# Side-chain changes in an antibody Fv against Cas2

The site on CRISPR-associated endoribonuclease Cas2 from Ectothiorhodospiraceae poses a mixed chemical problem. Hydrophobic side chains lie among arginines and beside a run of glutamates, so a binder must cover a nonpolar surface while accommodating both kinds of charge.

Target sequence: MQTFIIGYDISGNRARRRAMKALEAYGTRVQRSVFEIHVRGEAQLRDLLARLREELAEEEGADLRAWRLTEEGRRQSATLSGEPLSPLPAVIIL

Starting Fv: VH: EVQLQQSGAELVRPGSSVKISCKGSGYNFTSLNMNWVKQRPGQGLEWIGQIMILFDIVNYNGKFKGKATLTADKSSSTAYMQLSSLTSEDSAVYFCASSKDFLSEILDFWGQGTSVTVSS VL: DIVLTQSPASLTVSLGQRATISCRASESVQSRTRIYMHWYQQKPGQPPKLLIYRASRLESGIPARFSGSGSRTDFTLTINPVEADDVATYYCQQTRKLPYTFGGGTKLEIK

The two are predicted to dock like this:
Amino acid sequence: MQTFIIGYDISGNRARRRAMKALEAYGTRVQRSVFEIHVRGEAQLRDLLARLREELAEEEGADLRAWRLTEEGRRQSATLSGEPLSPLPAVIIL
Amino acid sequence: EVQLQQSGAELVRPGSSVKISCKGSGYNFTSLNMNWVKQRPGQGLEWIGQIMILFDIVNYNGKFKGKATLTADKSSSTAYMQLSSLTSEDSAVYFCASSKDFLSEILDFWGQGTSVTVSS
Amino acid sequence: DIVLTQSPASLTVSLGQRATISCRASESVQSRTRIYMHWYQQKPGQPPKLLIYRASRLESGIPARFSGSGSRTDFTLTINPVEADDVATYYCQQTRKLPYTFGGGTKLEIK
């Protein structure tokens, strides 16, 4: 499992919406332009990267940043509210 | 500006292995997708594979699975390609080539090429 | 694998004339909104150099006499007017699907 914080600055409304949808497949929006992403393997990461490339290739001035977050770094992080960073995705068997 | 400097020419025997280096400078090496391309004398270009350095992912052309091994060393900003079980079919010039960033698939920057000659 | 067929394999033109190079893909290299076709120039003893990306976008530093067009499976590189510096081999490349593939090349010569 790899965890990333993804921040973006995308001016075009359609490109931004489509990039957000790609990110939503693998994580949670934690701020207006910030996602916490969890990928389990190369297939998920390839899919995410292909989707983002498709949507951002023609967006002038678009920026996207990725911070790789270690497990220790995630545990030592905080929010102003006192809530932890977004929880890891769980498999729920009901 | 990305600059890619490859290791020097190799003269090797059949059945041996060779490891070619590609040192990147002038940009954040981790953000590059490093590709490798083969060109036999008088022939066209053949994509071997890429290493997506930020993500530690290697994508191989199926024709080169088992022949080529792609690695990268972030601390030295160097990508490597090892060719194993060499035959005369492996005699070629090998290029490294990179994108501008970790999302791009376009080969913007190219090394000077490394000639590998496999002779008995 | 997507096969790219370039034509002609070799082309001889006079200085100042138009050169046209075709690349045909065995399947579409276009998504709904994106074209994954690129053109490279390679001179003897040198690495390839990017000329055109995404079918029609001119790379920075490339002369405007180079242009690209096409969609889906059929693509064209045009050099107009041809100058002596254009003696090279030209390759198309698709990046729509892994493995990425190149065309067989077109060698341009001047009369």
């Amino acid at each position: 499992m790899q965890t990333f914080i993804i921040g973006y600055d995308i001016s075009g409304n359609r490109a931004r919406r489509r990039a957000m949808k790609a990110l939503e497949a693998y994580g949670t929006r934690v701020q207006r332009s910030v996602f916490e992403i969890h990928v389990r393997g190369e297939a998920q990461l390839r899919d995410l990267l292909a989707r983002l490339r498709e949507e951002l290739a023609e967006e002038e001035g678009a920026d996207l940043r990725a911070w790789r977050l270690t497990e220790e770094g995630r545990r030592q992080s905080a929010t102003l509210s006192g809530e932890p960073l977004s929880p890891l995705p769980a498999v729920i068997i009901l | 500006e990305v600059q890619l400097q490859q290791s020097g020419a190799e003269l090797v025997r059949p059945g041996s292995s060779v490891k070619i280096s590609c040192k990147g400078s002038g940009y954040n090496f981790t953000s590059l997708n490093m590709n490798w391309v083969k060109q036999r004398p008088g022939q066209g270009l053949e994509w071997i594979g890429q290493i997506m350095i930020l993500f530690d992912i290697v994508n191989y052309n199926g024709k080169f699975k088992g022949k080529a091994t792609l690695t990268a060393d972030k601390s030295s900003s160097t990508a490597y390609m090892q060719l194993s079980s060499l035959t005369s079919e492996d005699s070629a010039v090998y290029f490294c080539a990179s994108s501008k960033d970790f999302l791009s698939e376009i080969l913007d920057f190219w090394g000077q090429g490394t000639s590998v000659t496999v002779s008995s | 694998d997507i096969v790219l067929t370039q034509s002609p394999a070799s082309l001889t033109v006079s200085l100042g004339q138009r050169a046209t190079i075709s690349c045909r893909a065995s399947e579409s290299v276009q998504s709904r909104t994106r074209i994954y076709m690129h053109w490279y120039q390679q001179k003897p003893g040198q690495p390839p150099k990017l000329l055109i990306y995404r079918a029609s976008r001119l790379e920075s530093g490339i002369p405007a006499r180079f242009s690209g067009s096409g969609s889906r499976t059929d693509f064209t590189l045009t050099i107009n007017p041809v100058e002596a510096d254009d003696v090279a081999t030209y390759y198309c490349q698709q990046t729509r699907k892994l493995p990425y593939t190149f065309g067989g090349g077109t060698k341009l010569e001047i009369k």

All structures and binding outcomes here are computed by a model, not measured experimentally. Numbering is sequential along each chain. Each candidate is built on, and compared with, the template, meaning the best design so far.

## Light-chain T33K and R34K

In CDR-L1, light-chain Thr33 hydrogen-bonds to target Glu54, while light-chain Arg34 binds the target backbone and pairs with its Glu58. With T33K and R34K, the predicted grip on the target tightens, and this candidate becomes the template.

Light-chain Lys33 forms a salt bridge with target Glu55, and light-chain Lys34 with target Glu59. Target Glu58 gains contacts with heavy-chain Ser104 and Ile106. Wider engagement of the acidic run may explain the gain, although neither change is isolated.

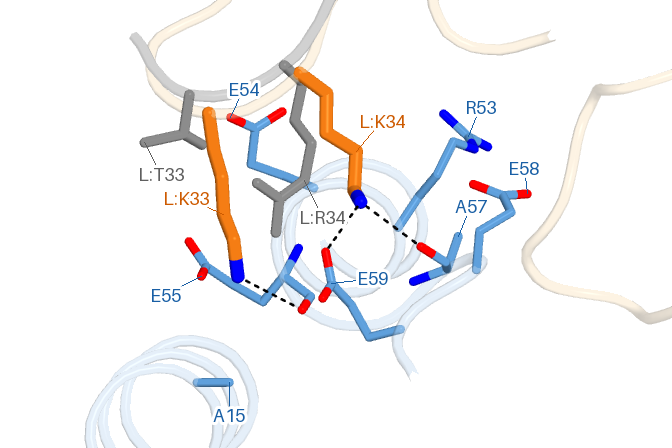
Light-chain T33K and R34K near target Glu54, Glu55, Glu58 and Glu59, with old side chains gray, new ones orange and target residues blue. Throughout, dashed lines are the polar contacts of just the one model drawn; a bond that most other predictions lack is treated as absent in the text.

## Heavy-chain L103M and light-chain K33Y

Heavy-chain Leu103, in CDR-H3, rests against target Leu52 and makes a backbone hydrogen bond with target Arg53. Light-chain Lys33 pairs with target Glu55. Comparing L103M plus K33Y with the template, the predicted advantage lies heavily with the template.

The model cannot place this candidate reliably. Either reshaping a hydrophobic contact or removing a positive charge could be responsible.

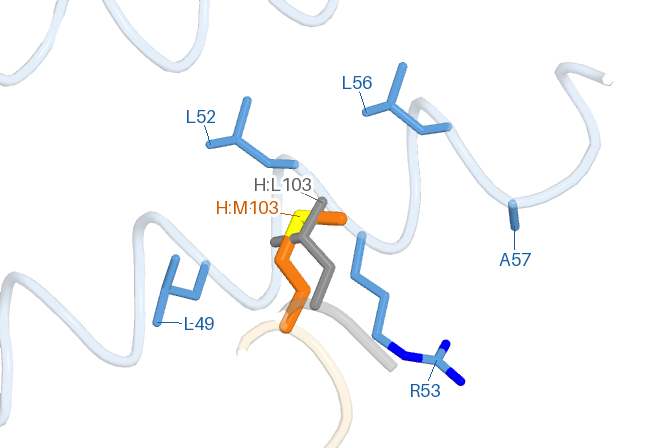
Heavy-chain L103M beside target Leu49, Leu52, Arg53 and Leu56.

## Heavy-chain L54R and light-chain Y53L

Heavy-chain Leu54, in CDR-H2, makes a backbone hydrogen bond with target Arg68, and light-chain framework residue Tyr53 lies against target Glu58. Once L54R and Y53L are introduced, binding is expected to fall far below that of the template.

No dependable binding arrangement emerges. An added positive charge near target Arg68 is plausibly unfavorable, but the lost tyrosine ring may also matter.

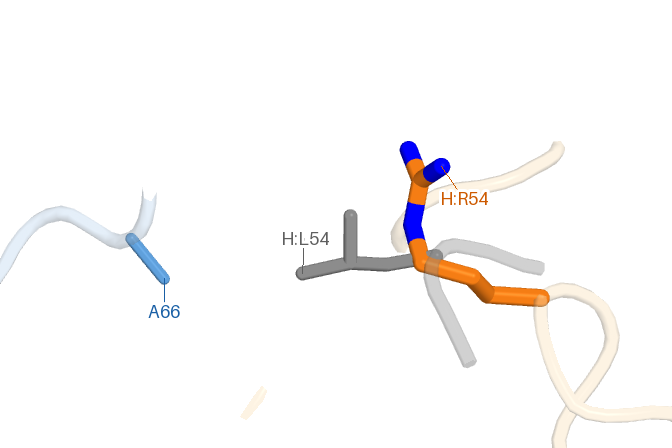
Heavy-chain L54R beside target Ala66.

## Light-chain S31L

Light-chain Ser31 hydrogen-bonds to target Glu54. With S31L, the modelled grip loosens, and the template stays.

The leucine still touches that glutamate but cannot donate a side-chain hydrogen bond. Heavy-chain Ser104 and Ile106 also lose contact with target Glu58. This single change suggests that a small polar group suits the carboxylate better than a hydrocarbon does.

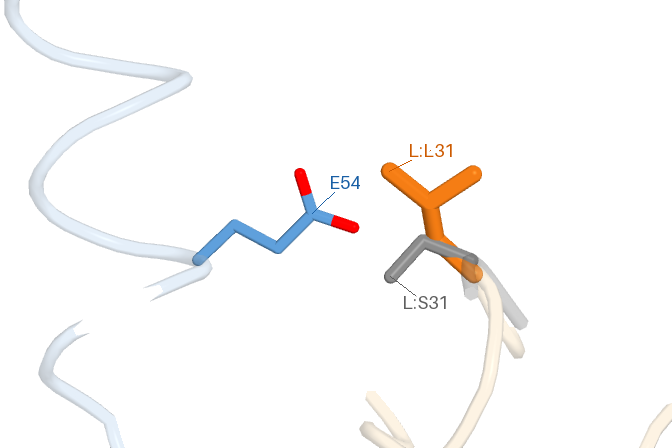
Light-chain S31L beside target Glu54.

## Heavy-chain S104R

Heavy-chain Ser104 hydrogen-bonds to target Glu58. Between S104R and the template, predicted binding is about tied, so serine is kept.

The arginine forms a salt bridge with the same glutamate, and light-chain Arg54 gains one with target Glu59. The cost of desolvating and ordering a long charged side chain may offset the added attraction.

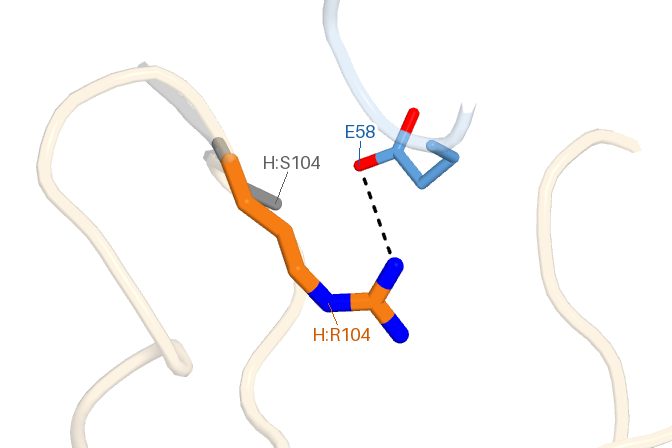
Heavy-chain S104R beside target Glu58.

## Heavy-chain N59Q and L103S

Heavy-chain Asn59 hydrogen-bonds to target Arg46, and heavy-chain Leu103 contacts target Leu52 and Arg53. With N59Q and L103S in place, binding is expected to decrease sharply, and the template stands.

The candidate's position on the target is uncertain. Serine offers little nonpolar surface, and the longer glutamine may misplace its amide; the two effects cannot be separated.

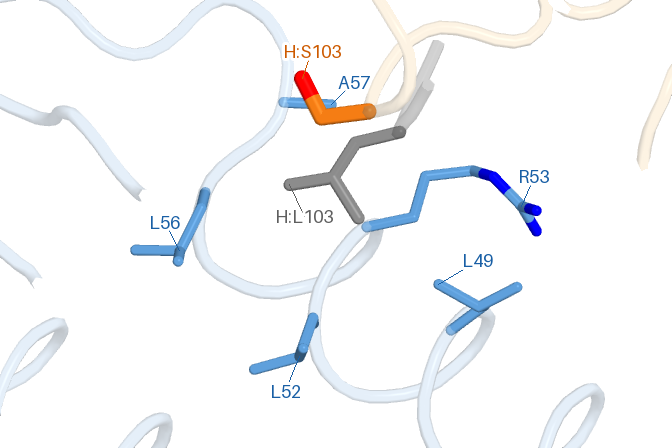
Heavy-chain L103S, laid onto the template's pose, near target Leu49, Leu52, Arg53 and Leu56.

## Light-chain S31D and R32L

Light-chain Ser31 hydrogen-bonds to target Glu54. Light-chain Arg32 pairs with target Glu55, though it also lies against the like-charged target Arg18. The predicted grip of the S31D and R32L candidate loosens greatly, so neither change is kept.

Light-chain Asp31 puts a negative charge beside target Glu54, which light-chain Leu32 only grazes. Repulsion and the lost salt bridge probably outweigh any relief from separating the two arginines.

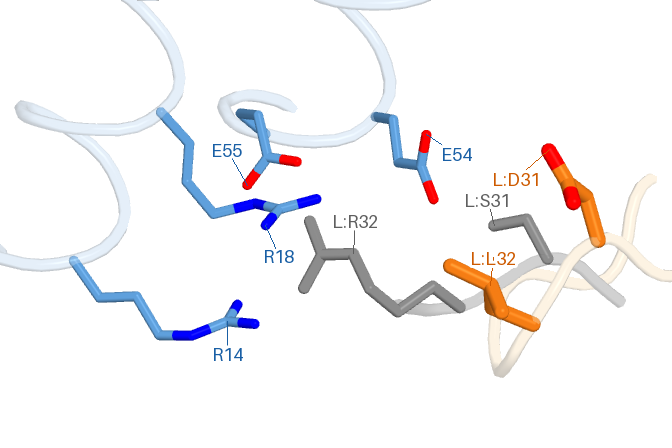
Light-chain S31D and R32L near target Arg14, Arg18, Glu54 and Glu55.

## Heavy-chain F55I and I57Y

Heavy-chain Phe55 covers target Phe4, Leu45 and Leu49, while heavy-chain Ile57 lies along target Glu42, Leu45 and Arg46. Against F55I plus I57Y, the template holds a large predicted advantage and remains in place.

The model yields no trustworthy complex. The changes remove a ring from one position and add a ring at another, so the hydrophobic patch may need a particular shape as well as nonpolar character.

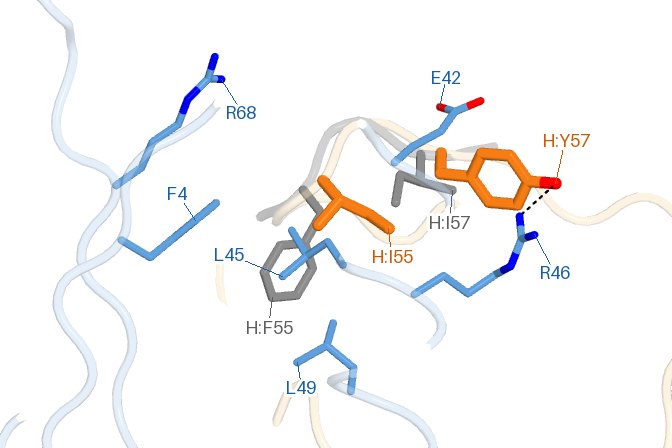
Heavy-chain F55I and I57Y near target Phe4, Glu42, Leu45, Arg46 and Leu49.

## Light-chain Y36R

Light-chain Tyr36 hydrogen-bonds to target Glu54. Once Y36R is made, binding is expected to increase, and the candidate becomes the template.

The arginine forms a salt bridge with that glutamate, despite approaching target Arg53. Light-chain Arg32 and Lys34 also gain hydrogen bonds involving backbone atoms at target Glu54. The benefit may come from this local network as much as from the charge pair.

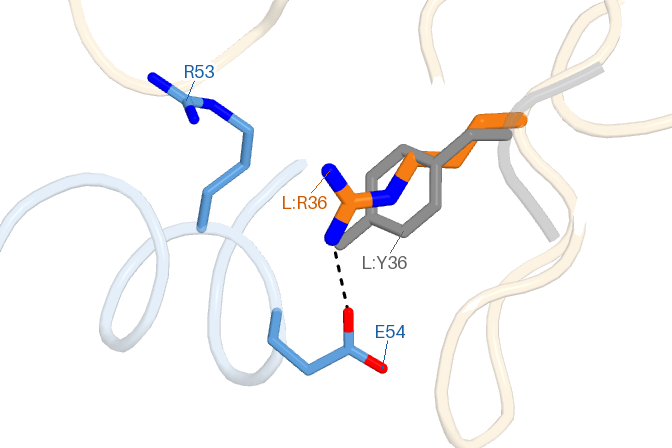
Light-chain Y36R beside target Arg53 and Glu54.

## Heavy-chain L54F and I57L

Heavy-chain Leu54 now touches target Phe4 and keeps its backbone hydrogen bond with target Arg68. Heavy-chain Ile57 contacts target Glu42, Leu45 and Arg46. With L54F and I57L, the predicted grip tightens, and both changes enter the template.

Heavy-chain Phe54 spreads across target Phe4, Ala66 and Arg68, while heavy-chain Leu57 keeps the isoleucine's partners. Broader coverage of the target's strands may outweigh a lost salt bridge between heavy-chain Asp56 and target Arg68, but neither change is tested alone.

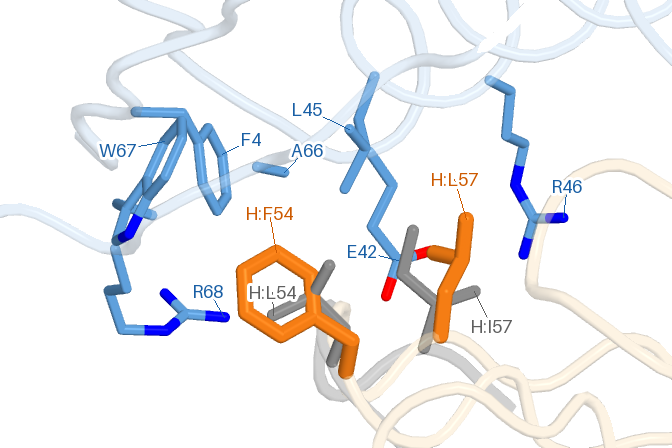
Heavy-chain L54F and I57L near target Phe4, Leu45, Arg46, Ala66 and Arg68.

## Heavy-chain T30L and light-chain R36Y

Heavy-chain Thr30, in CDR-H1, has no stable target contact, and light-chain Arg36 pairs with target Glu54. T30L plus R36Y versus the template is roughly a tie in predicted binding, and neither is adopted.

The leucine also stays clear of the target. The restored tyrosine hydrogen-bonds to target Glu54, and heavy-chain Asp56 regains its salt bridge with target Arg68. The earlier advantage of arginine therefore appears to depend on context.

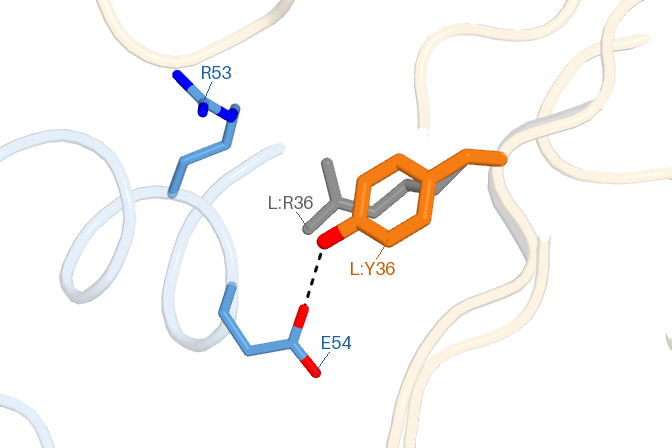
Light-chain R36Y beside target Arg53 and Glu54.

## Light-chain T95S

Light-chain Thr95, in CDR-L3, makes no lasting contact with the target. With T95S, binding is expected to stay about level, and the template is retained.

Serine does not engage the target either. Although some CDR-L1 contacts drop away, removing a methyl group outside the interface appears to matter little.

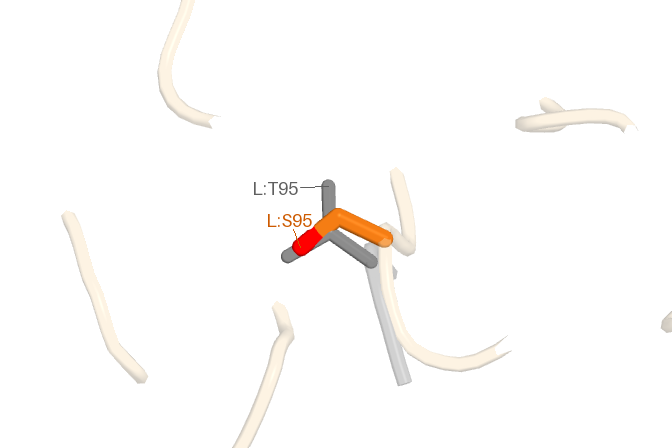
Light-chain T95S, with no target residue close enough to be drawn.

## Heavy-chain L57I and F102N

Heavy-chain Leu57 contacts target Glu42, Leu45 and Arg46, and heavy-chain Phe102 rests on target Leu64. With L57I and F102N, the modelled grip loosens greatly, and the candidate is set aside.

The isoleucine keeps the same partners, but the asparagine finds none. The binder shifts, and heavy-chain Leu103 leaves target Leu52. Because earlier templates tolerate the isoleucine, loss of the aromatic anchor is the likelier cause, though it is not isolated.

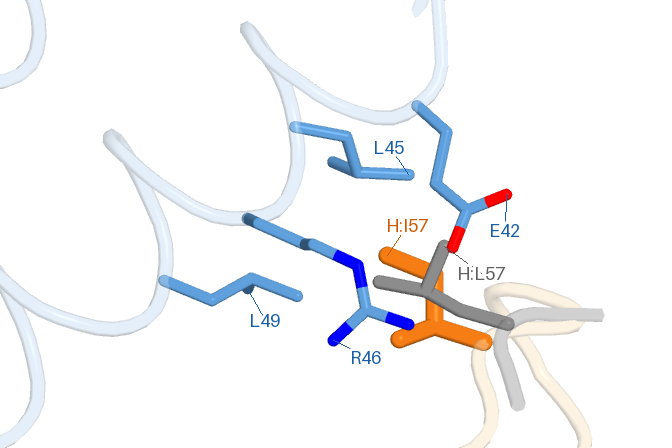
Heavy-chain L57I near target Glu42, Leu45, Arg46 and Leu49.

## Heavy-chain L103I and light-chain R36D

Heavy-chain Leu103 reaches target Leu52, Arg53, Leu56 and Ala57, while light-chain Arg36 pairs with target Glu54. Between L103I plus R36D and the template, the predicted advantage goes to the template.

The isoleucine retains only target Arg53, and the aspartate has no stable partner. Branching nearer the backbone may fit the hydrophobic surface less well, and a carboxylate cannot stand in for a hydrogen-bond donor. Either could account for the decline.

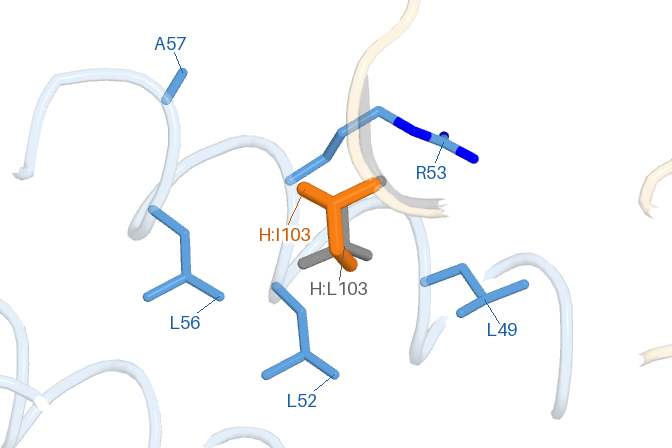
Heavy-chain L103I near target Leu52, Arg53, Leu56 and Ala57.

## Heavy-chain E105Q and light-chain K34R

Heavy-chain Glu105 forms a salt bridge with target Arg53. Light-chain Lys34 pairs with target Glu59 and binds the backbone of target Glu54 and Ala57. Once E105Q and K34R are made, binding is expected to remain about level, so the template is unchanged.

The glutamine still lies against target Arg53 without the charge pair, and the arginine preserves the lysine's polar contacts. Both changes seem tolerated, unless their effects cancel.

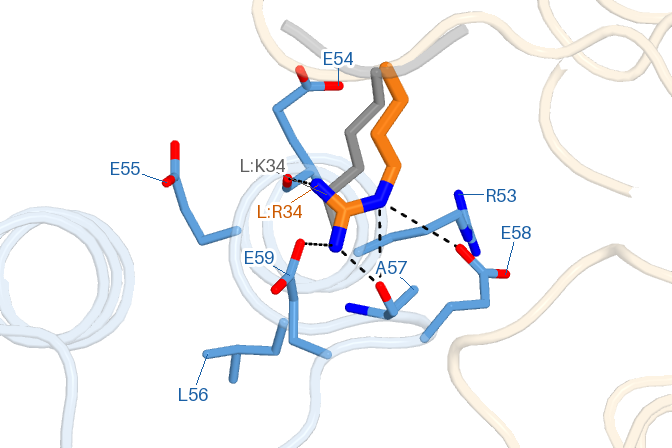
Light-chain K34R near target Glu54, Ala57, Glu58 and Glu59.

## The resulting design

The best design carries light-chain T33K, R34K and Y36R with heavy-chain L54F and I57L. It is predicted to bind far better than the starting Fv, with a confidently modelled interface.

Final Fv: VH: EVQLQQSGAELVRPGSSVKISCKGSGYNFTSLNMNWVKQRPGQGLEWIGQIMIFFDLVNYNGKFKGKATLTADKSSSTAYMQLSSLTSEDSAVYFCASSKDFLSEILDFWGQGTSVTVSS VL: DIVLTQSPASLTVSLGQRATISCRASESVQSRKKIRMHWYQQKPGQPPKLLIYRASRLESGIPARFSGSGSRTDFTLTINPVEADDVATYYCQQTRKLPYTFGGGTKLEIK

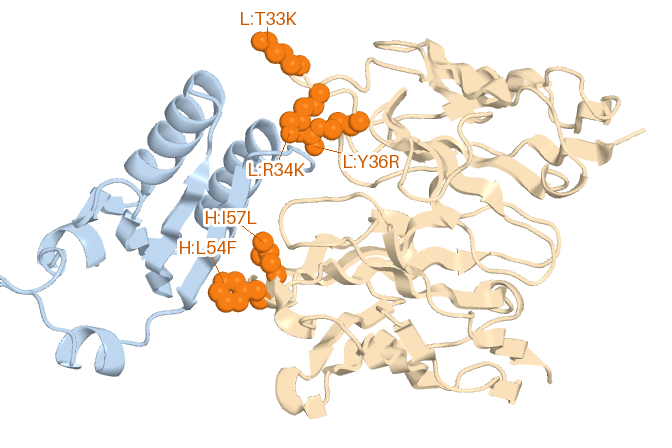
The final complex, with the target pale blue, the binder pale orange and side chains that differ from the start as orange spheres.

## What the target asks of a binder

On the heavy chain, the predictions favor close-fitting nonpolar side chains: Phe54 and Phe55 around target Phe4, Leu57 along target Leu45, Phe102 on target Leu64, and Leu103 against target Leu52 and Leu56. Heavy-chain Asn59 adds a hydrogen bond to target Arg46.

On the light chain, they favor hydrogen-bond donors and positive charges facing target Glu54, Glu55, Glu58 and Glu59. These include Ser31, Arg32, lysine or arginine at position 34, and arginine or, in some contexts, tyrosine at position 36. Light-chain Lys33 is less certain, since it ends up near target Arg14 without its earlier salt bridge.

The predictions disfavor leucine at light-chain position 31. On the weaker evidence of paired changes, they also disfavor acidic residues near target Glu54, polar replacements for the heavy-chain hydrophobic anchors, and substitutes for heavy-chain Phe55 or Leu103. An extra salt bridge does not by itself ensure stronger predicted binding.